The starting design is a nanobody that sits across helices, strands and a loop of its target, a bacterial ABM domain-containing protein. All structures and binding outcomes here are computational predictions, not assay results.

Target sequence: MSVLVILELNANPGKGKDITDFLRDELKHTRGWDNCNTITVNANQEDPDNLVFVEDWDSKEQYEKYLAWRTEKGDIEQLVSLLSGPPSIRYFDNQGV

Starting nanobody: EVQLVESGGGVVQPGGSLRLSCAASGFTISSYAMYWYRQAAGIERELIAAIYRSGITLYVDSVKGRFTISRDNSENTMYLQMNSLRAEDTGLYYCARDENPYSVFPSPGDLIWGQGTLVTVSS

The two are predicted to dock like this:
């Protein structure tokens, strides 16, 4: 049973590309994490600095362990420096339809 | 025991100012990401401002330029300075702490909340 994670970011003007450029290599590590099933990063067509991450993880607990690892490396603070507003995150259970 | 106590809410005219306080106990506020949320009647709580361990501050567009989040580590207290208040700013204001000291991804179910302080903006 997996959890869908929806993470929304708002980058500083023109910085959405900086985030996706950084992620190009860093998501290779994320996708190598045993409990990460899929992750895609999507730019809003009307605002390229608005990004939505659609992620499938084995559980919320496993995702939070991954976040703690990124946080201890300092990657999360680096990400925050590129944002114009606070990120948001939501968790969804698959309904089997 | 971790506690957050908001104060400073009240009734104010449009264009006025208020400063909200969030007194923290049981932890050091500079060690955690801290947030202000607000809740208008009939609406879910919305995140409006964040201050991170590093001191970086972030705001949603609706309050940017009018509200300022800050903290005083010697008093273990977070603040929200609200200027140029509008009728749509009316609501209950909550402070919240992230469970993970390094997290920047607040999820309401994973936060520790205060009780809220009411702000009413009316003429």
């Amino acid at each position: 049973m997996s959890v869908l994670v929806i993470l929304e970011l708002n980058a500083n003007p023109g910085k959405g590309k900086d985030i996706t450029d950084f992620l190009r290599d860093e998501l290779k590590h994320t996708r190598g994490w045993d409990n990460c099933n899929t992750i895609t990063v999507n730019a809003n067509q009307e605002d390229p600095d608005n990004l939505v991450f659609v992620e499938d993880w084995d559980s919320k607990e496993q995702y939070e362990k991954y976040l703690a690892w990124r946080t201890e490396k300092g990657d999360i603070e680096q990400l925050v420096s590129l944002l114009s507003g606070p990120p948001s995150i939501r968790y969804f259970d698959n309904q089997g339809v | 025991e971790v506690q957050l106590v908001e104060s400073g809410g009240g009734v104010v005219q449009p264009g006025g100012s208020l400063r909200l306080s969030c007194a923290a106990s049981g932890f050091t506020i500079s060690s955690y990401a801290m947030y202000w949320y607000r809740q208008a009647a009939g609406i879910e709580r919305e995140l409006i401002a964040a201050i991170y361990r590093s001191g970086i501050t972030l705001y949603v567009d609706s309050v940017k330029g009018r509200f300022t989040i800050s903290r005083d580590n010697s008093e273990n207290t977070m603040y929200l300075q609200m200027n140029s208040l509008r009728a749509e700013d009316t609501g209950l204001y909550y402070c919240a702490r992230d469970e993970n000291p390094y997290s920047v991804f607040p999820s309401p179910g994973d936060l520790i909340w205060g009780q809220g302080t009411l702000v009413t903006v009316s003429s």

Residues are numbered sequentially along each chain, not by an antibody scheme. In the binder's CDR3, Phe105 nestles among target Leu7, Leu67, Ile76, Pro87 and Ile89, while Val104 lies against target Ile76 and Val80. In CDR2, Tyr52, Ile56 and Leu58 gather around target Val80, and framework residues help cover target Pro86. Polar links join binder Ser54, Lys64 and Asp110 to target Glu77, Ser84 and Lys60, respectively.

## Step 1: position 52

What does p.Tyr52Phe do to target engagement? It probably weakens it. Binder Tyr52 rests against helical target Val80. Phenylalanine keeps the ring but lacks the hydroxyl, and the variant cannot be placed reliably on the target. The hydroxyl may matter, though the original contact does not show why. Tyrosine stays.

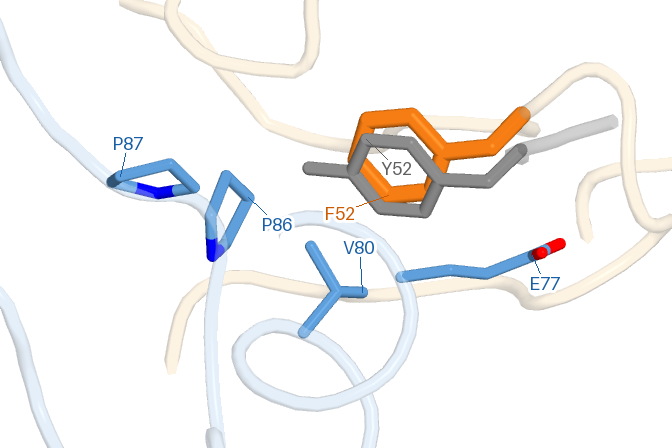
The p.Tyr52Phe site, with the old side chain in gray, the new one in orange, and target Glu77, Val80, Pro86 and Pro87 in blue. These views use one predicted model apiece and draw its polar contacts as dashes; the text counts only contacts that most of the models share.

## Step 2: positions 58 and 107

Is the p.Leu58Gln/p.Ser107Ala variant a stronger binder? No, it is predicted to be weaker. Binder Leu58 lies against target Val80, Leu83, Gly85 and Pro86. Glutamine still touches the latter pair but hydrogen-bonds to the backbone of the former, while binder Ala107 settles against target Tyr91. The new bonds may not repay the cost of taking an amide out of water, but neither mutation is tested alone. Both are dropped.

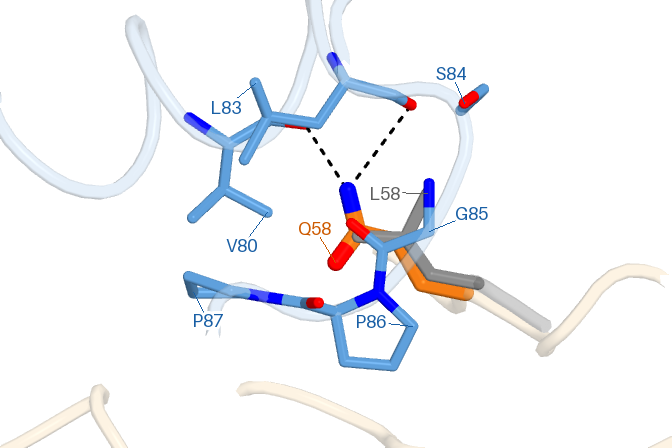
The p.Leu58Gln site with target Val80, Leu83, Gly85 and Pro86.

## Step 3: position 107

Does binding drop with p.Ser107His? No, it is expected to hold steady. Binder Ser107 only grazes the target's strand residues Ile89 and Tyr91. Histidine hydrogen-bonds to the Ile89 backbone and leans on Tyr91, yet these contacts bring no clear benefit. The starting design remains the best design so far.

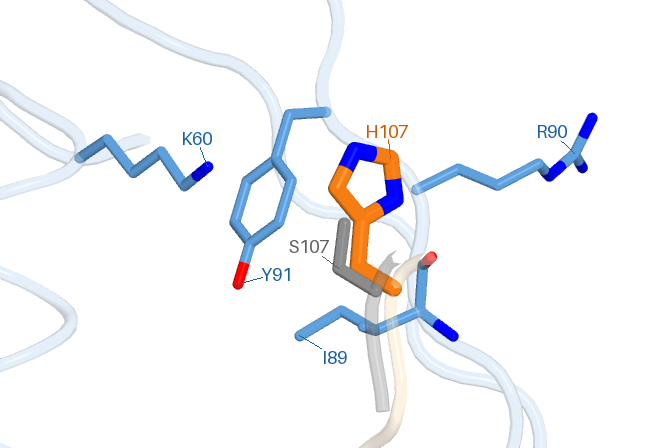
The p.Ser107His site with target Lys60, Ile89, Arg90 and Tyr91.

## Step 4: position 104

How does p.Val104Ile affect engagement? It probably weakens it. Both binder side chains meet the target's helical Ile76 and Val80, so isoleucine's extra carbon finds no new partner. The spot may have little room for added bulk, although the contacts alone do not establish that. Valine stays.

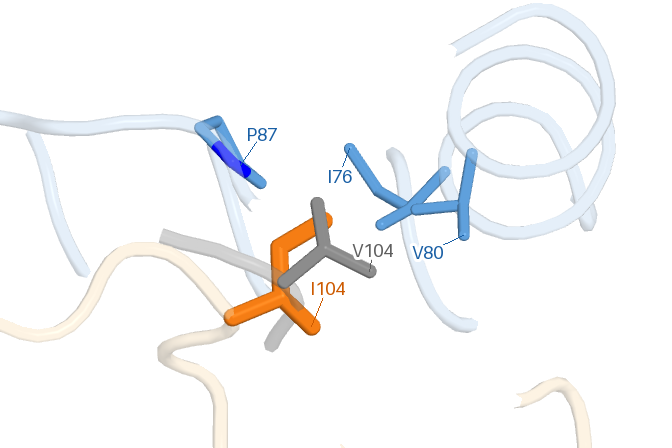
The p.Val104Ile site with target Ile76, Val80 and Pro87.

## Step 5: positions 103 and 106

Does p.Ser103Arg/p.Pro106Lys make a stronger binder? No, predicted binding is far weaker. Binder Ser103 has no lasting target contact, and Pro106 only brushes target Pro87 and Ile89. The variant has no dependable placement. Adding long, positive side chains or losing proline's rigidity could disturb CDR3, but these effects cannot be separated. Neither mutation is kept.

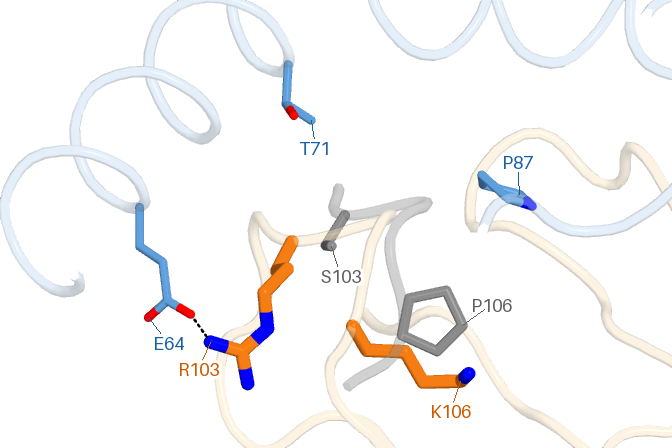
The p.Ser103Arg/p.Pro106Lys sites with target Glu64, Thr71 and Pro87.

## Step 6: positions 105 and 107

Does binding fall with p.Phe105Gln/p.Ser107Asp? Yes, computed binding falls sharply. Binder Phe105 occupies a nonpolar patch that includes target Leu7, Leu67 and Ile89. Polar glutamine plausibly suits it poorly, and aspartate at binder position 107 adds a charge nearby. The variant's position on the target is uncertain, and either mutation could contribute. Both are discarded.

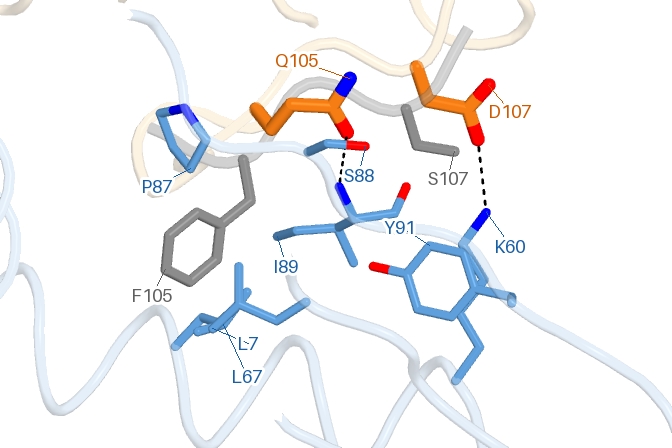
The p.Phe105Gln/p.Ser107Asp sites with target Leu7, Leu67, Ile89 and Tyr91.

## Step 7: positions 103 and 104

What follows for engagement from p.Ser103Asn/p.Val104Pro? It probably strengthens. Binder Asn103 lightly touches target Glu64, Leu67 and Tyr91, where serine has no regular partner. Binder Pro104 keeps valine's contact with target Ile76 but not Val80, and binder Ser107 now rests on target Tyr91. Proline may hold CDR3 in a useful shape, though the credit belongs to the pair. This becomes the best design so far.

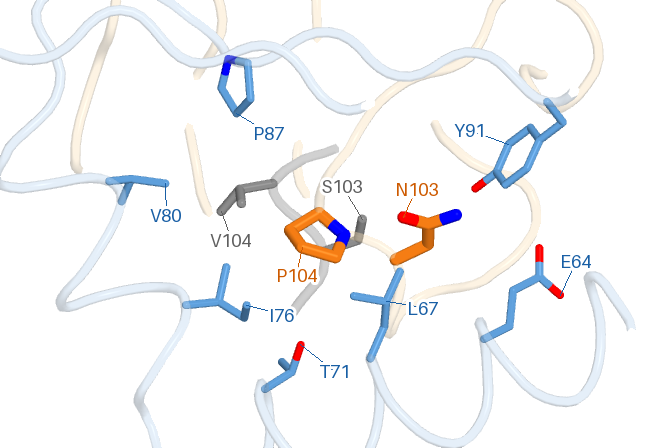
The p.Ser103Asn/p.Val104Pro sites with target Glu64, Leu67, Ile76, Val80 and Tyr91.

## Step 8: positions 58 and 105

Is p.Leu58Tyr/p.Phe105Tyr a stronger binder? No, it is modelled as much weaker. Binder Leu58 covers the target loop around Pro86, and binder Phe105 sits among target Leu7, Leu67, Leu79, Pro87 and Ile89. No trustworthy arrangement emerges with the tyrosines. A ring could crowd the loop, or a hydroxyl could be stranded among nonpolar side chains. Neither is retained.

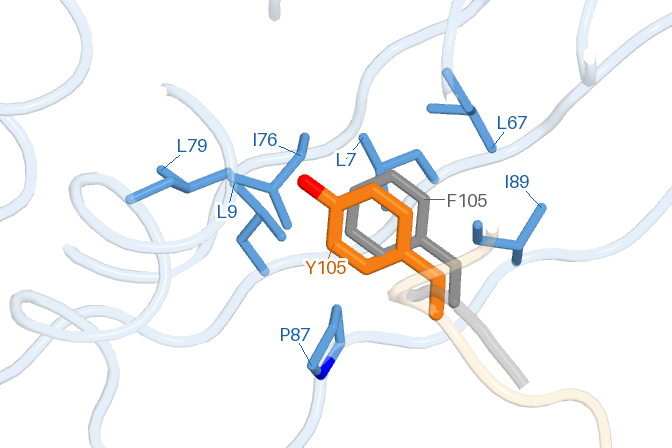
The p.Phe105Tyr site with target Leu7, Leu67, Leu79, Pro87 and Ile89.

## Step 9: position 104

What does p.Pro104Ile mean for engagement? It probably weakens. Isoleucine touches target Ile76, as proline does, and binder Leu58 even regains target Val80, so the contacts do not explain the loss. Since isoleucine also trails valine, a compact residue seems to fit better here. Proline stays.

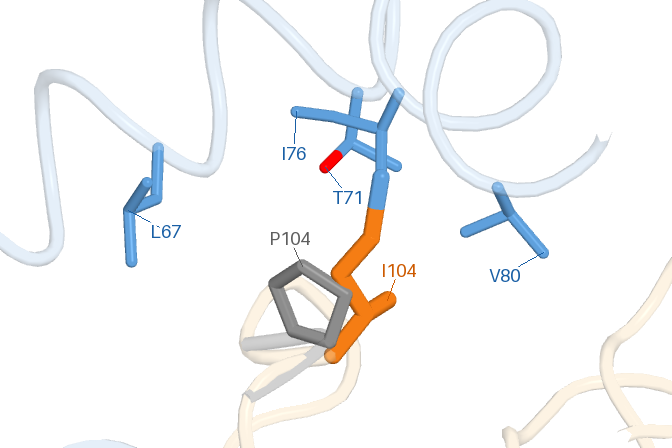
The p.Pro104Ile site with target Leu67, Thr71, Ile76 and Val80.

## Step 10: position 102

Does p.Tyr102Val bind more strongly? No, it is predicted to bind about as well. Either binder residue touches target Ala68 and hydrogen-bonds through its backbone to target Thr71, which may explain why the ring is dispensable. Binder Ser107 loses its packing against target Tyr91. With no clear gain, tyrosine remains.

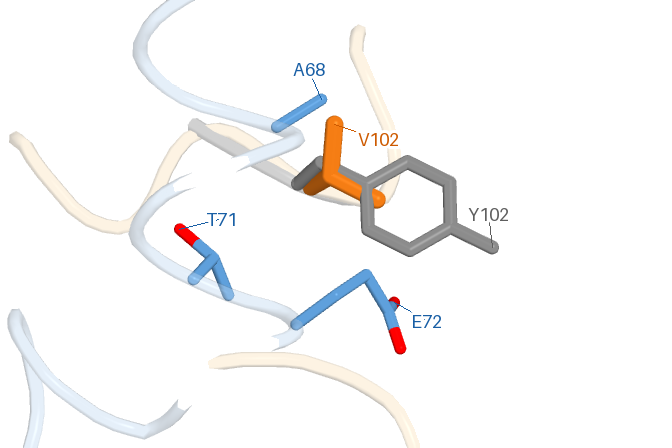
The p.Tyr102Val site with target Ala68, Thr71 and Glu72.

## Step 11: position 107

Does binding drop when p.Ser107His is made in the best design so far? No, predicted binding climbs. Both binder residues lie against target Tyr91, but histidine can offer that aromatic ring a broader surface. The same mutation is neutral in step 3, suggesting that its benefit depends on the loop containing Asn103 and Pro104. His107 is carried forward.

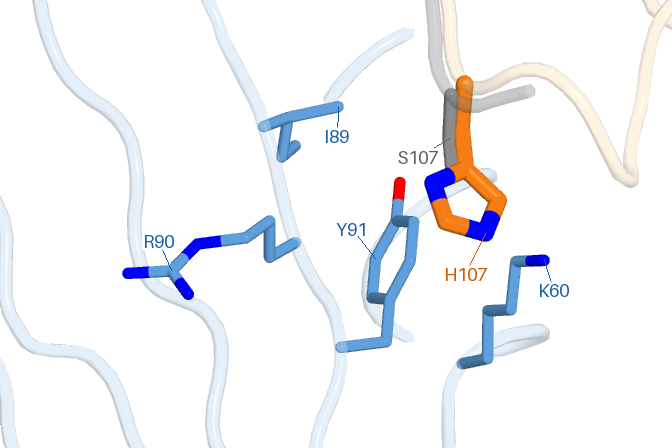
The p.Ser107His site beside target Lys60, Ile89, Arg90 and Tyr91.

## Step 12: positions 58 and 104

How does engagement respond to p.Leu58Asn/p.Pro104Ile? It probably becomes far weaker. Binder Asn58 hydrogen-bonds to the backbone of target Leu83 but gives up Val80, while binder Ile104 stays on target Ile76. Elsewhere, binder Ser54 gains a backbone hydrogen bond to target Glu77, and binder Phe105 loses target Leu79. Isoleucine is unfavorable alone in step 9, so the loss cannot simply be assigned to asparagine. Both are dropped.

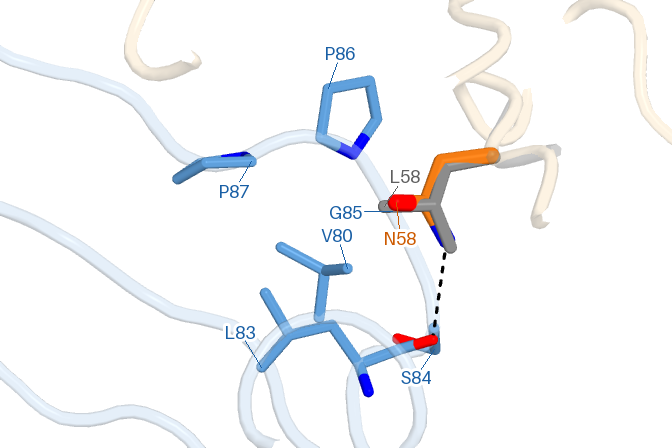
The p.Leu58Asn site with target Val80, Leu83, Gly85 and Pro86.

## Step 13: positions 58 and 107

Is p.Leu58Gln/p.His107Pro a stronger binder? No, it is expected to be much weaker. Binder Gln58 loses target Leu83 but hydrogen-bonds to the backbone of Val80 and Gly85. Binder Pro107 still meets target Tyr91, while binder Phe105 trades target Leu67 for Ile76 and Val80. That shift suggests a reshaped CDR3, though neither mutation's share is isolated. The pair is set aside.

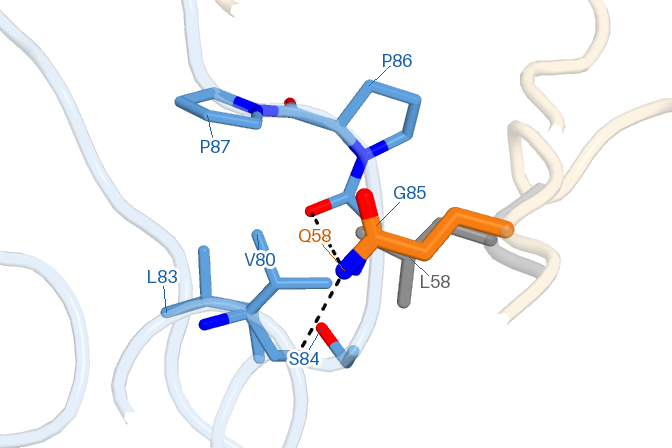
The p.Leu58Gln site beside target Val80 and the loop from Leu83 to Pro87.

## Step 14: positions 54 and 106

Does p.Ser54Lys/p.Pro106Leu lower binding? Yes, modelled binding drops steeply. Binder Ser54 hydrogen-bonds to target Glu77. Lysine could in principle pair with that acid, but the variant settles into no convincing position. As in step 5, a large loss accompanies replacement of binder Pro106, which scarcely reaches the target. It may support the loop's shape, but it is never changed alone. Neither mutation stays.

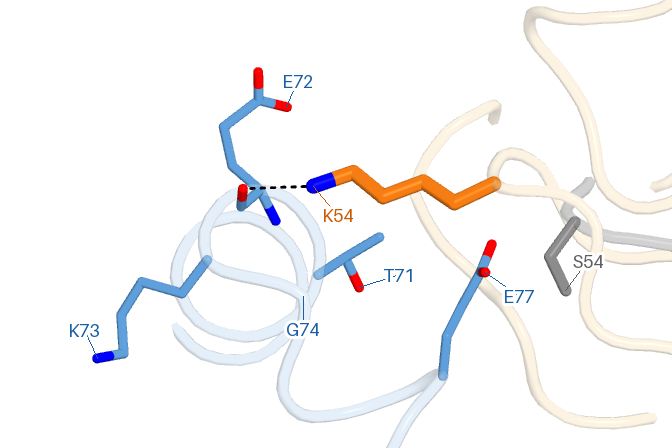
The p.Ser54Lys site with target Glu72, Lys73 and Glu77.

## Step 15: positions 58 and 103

What is the consequence of p.Leu58Ser/p.Asn103Phe? Engagement is probably far weaker. Of leucine's target partners, the small binder Ser58 keeps only Pro86. Binder Phe103 presses against target Glu64 and Leu67, which asparagine only skims, and binder Phe105 loses target Leu79. Less cover for the target loop, or a nonpolar ring beside an acid, could be responsible. Both mutations are discarded.

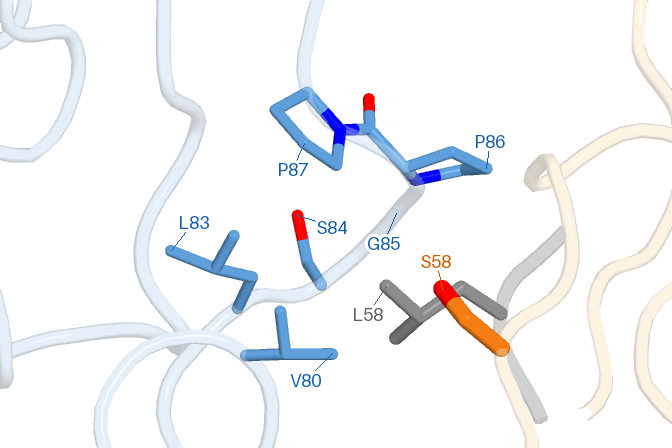
The p.Leu58Ser site with target Val80, Leu83, Gly85 and Pro86.

## Step 16: position 98

Is the p.Asp98Asn variant a stronger binder? Yes, it is predicted to be stronger. Neither residue makes lasting contact with the target, so the effect appears indirect. Binder Asn103 now hydrogen-bonds to target Glu64 and rests on Leu67, while binder Tyr102 and Phe105 lose packing against target Thr71 and Leu79, respectively. Removing a charge at the base of CDR3 may let the loop settle differently. Asn98 joins the best design so far.

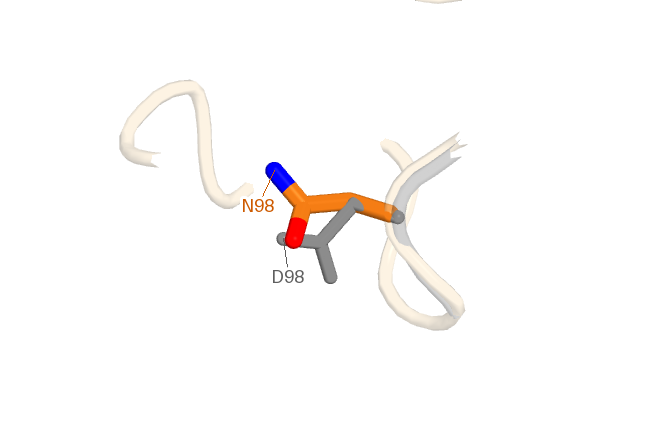
The p.Asp98Asn site, with no target residue near enough to be drawn.

## Step 17: position 110

Does binding decline with p.Asp110Asn? No, it is computed to hold steady. Binder Asp110 forms a salt bridge with target Lys60 but lies near the similarly charged target Glu64. Asparagine hydrogen-bonds to Lys60 instead, so lost attraction and relieved repulsion may cancel. Binder Asn103 also gains a hydrogen bond to target Tyr91, and binder His107 reaches target Ile89, without net benefit. Aspartate stays.

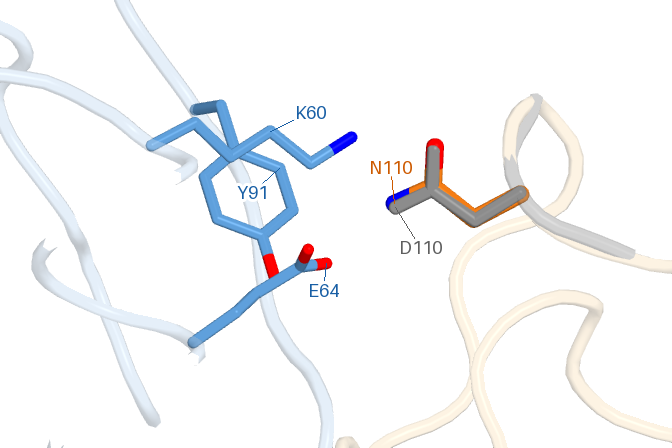
The p.Asp110Asn site with target Lys60, Glu64 and Tyr91.

## Step 18: position 58

What does p.Leu58Asn alone do to engagement? It probably changes little. Binder Asn58 gives up target Val80 and Leu83, keeps Gly85 and Pro86, and hydrogen-bonds to the Gly85 backbone. Binder Ala50, Tyr102 and Phe105 gain packing against target Pro86, Thr71 and Leu79, respectively, while binder Ser54 loses its bond to target Glu77 and binder Tyr102 leaves target Glu72. These exchanges seem to balance, so leucine is not essential in this setting, though it is retained.

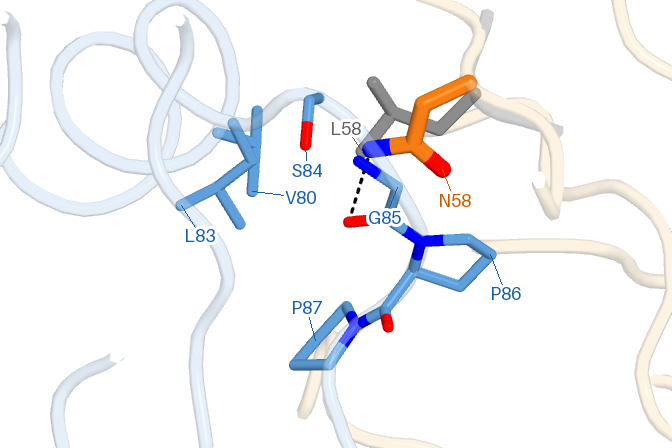
The p.Leu58Asn site beside target Val80 and the loop from Leu83 to Pro87.

## The resulting design

Which design comes out best? It is p.Asp98Asn/p.Ser103Asn/p.Val104Pro/p.Ser107His, with all its mutations in CDR3. It is predicted to bind far better than the starting design, and its interface is modelled with confidence.

Final nanobody: EVQLVESGGGVVQPGGSLRLSCAASGFTISSYAMYWYRQAAGIERELIAAIYRSGITLYVDSVKGRFTISRDNSENTMYLQMNSLRAEDTGLYYCARNENPYNPFPHPGDLIWGQGTLVTVSS

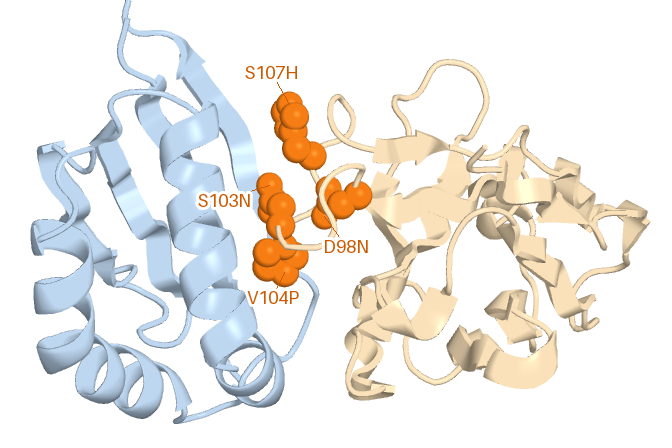
The whole final complex, with the target in pale blue, the binder in pale orange and side chains that differ from the start as orange spheres.

## What the target wants

Which positions carry the interface? The predictions favor a nonpolar center, with binder Phe105 among target Leu7, Leu67, Pro87 and Ile89, and a compact residue such as proline at binder position 104 against target Ile76. Binder Tyr52 and Ile56 cover target Val80, and binder Leu47 and Leu58 cover target Pro86, with asparagine an acceptable substitute at 58 in the final setting.

What suits the edges? The favored design has hydrogen bonds from binder Ser54 and Asn103 to target Glu77 and Glu64, and from binder Lys64 to the backbone of target Ser84. Once binder Asn103 and Pro104 are present, the predictions prefer His107 against target Tyr91 and neutral Asn98 behind the interface. Binder position 102 accepts tyrosine or valine, and 110 accepts aspartate or asparagine.

What is best avoided? The predictions disfavor phenylalanine at binder position 52 and isoleucine at 104. They also argue for keeping Phe105 and Pro106, although that evidence comes only from paired mutations. Extra hydrogen bonds alone do not reliably improve predicted binding, which seems to depend more on how CDR3 as a whole fits the target.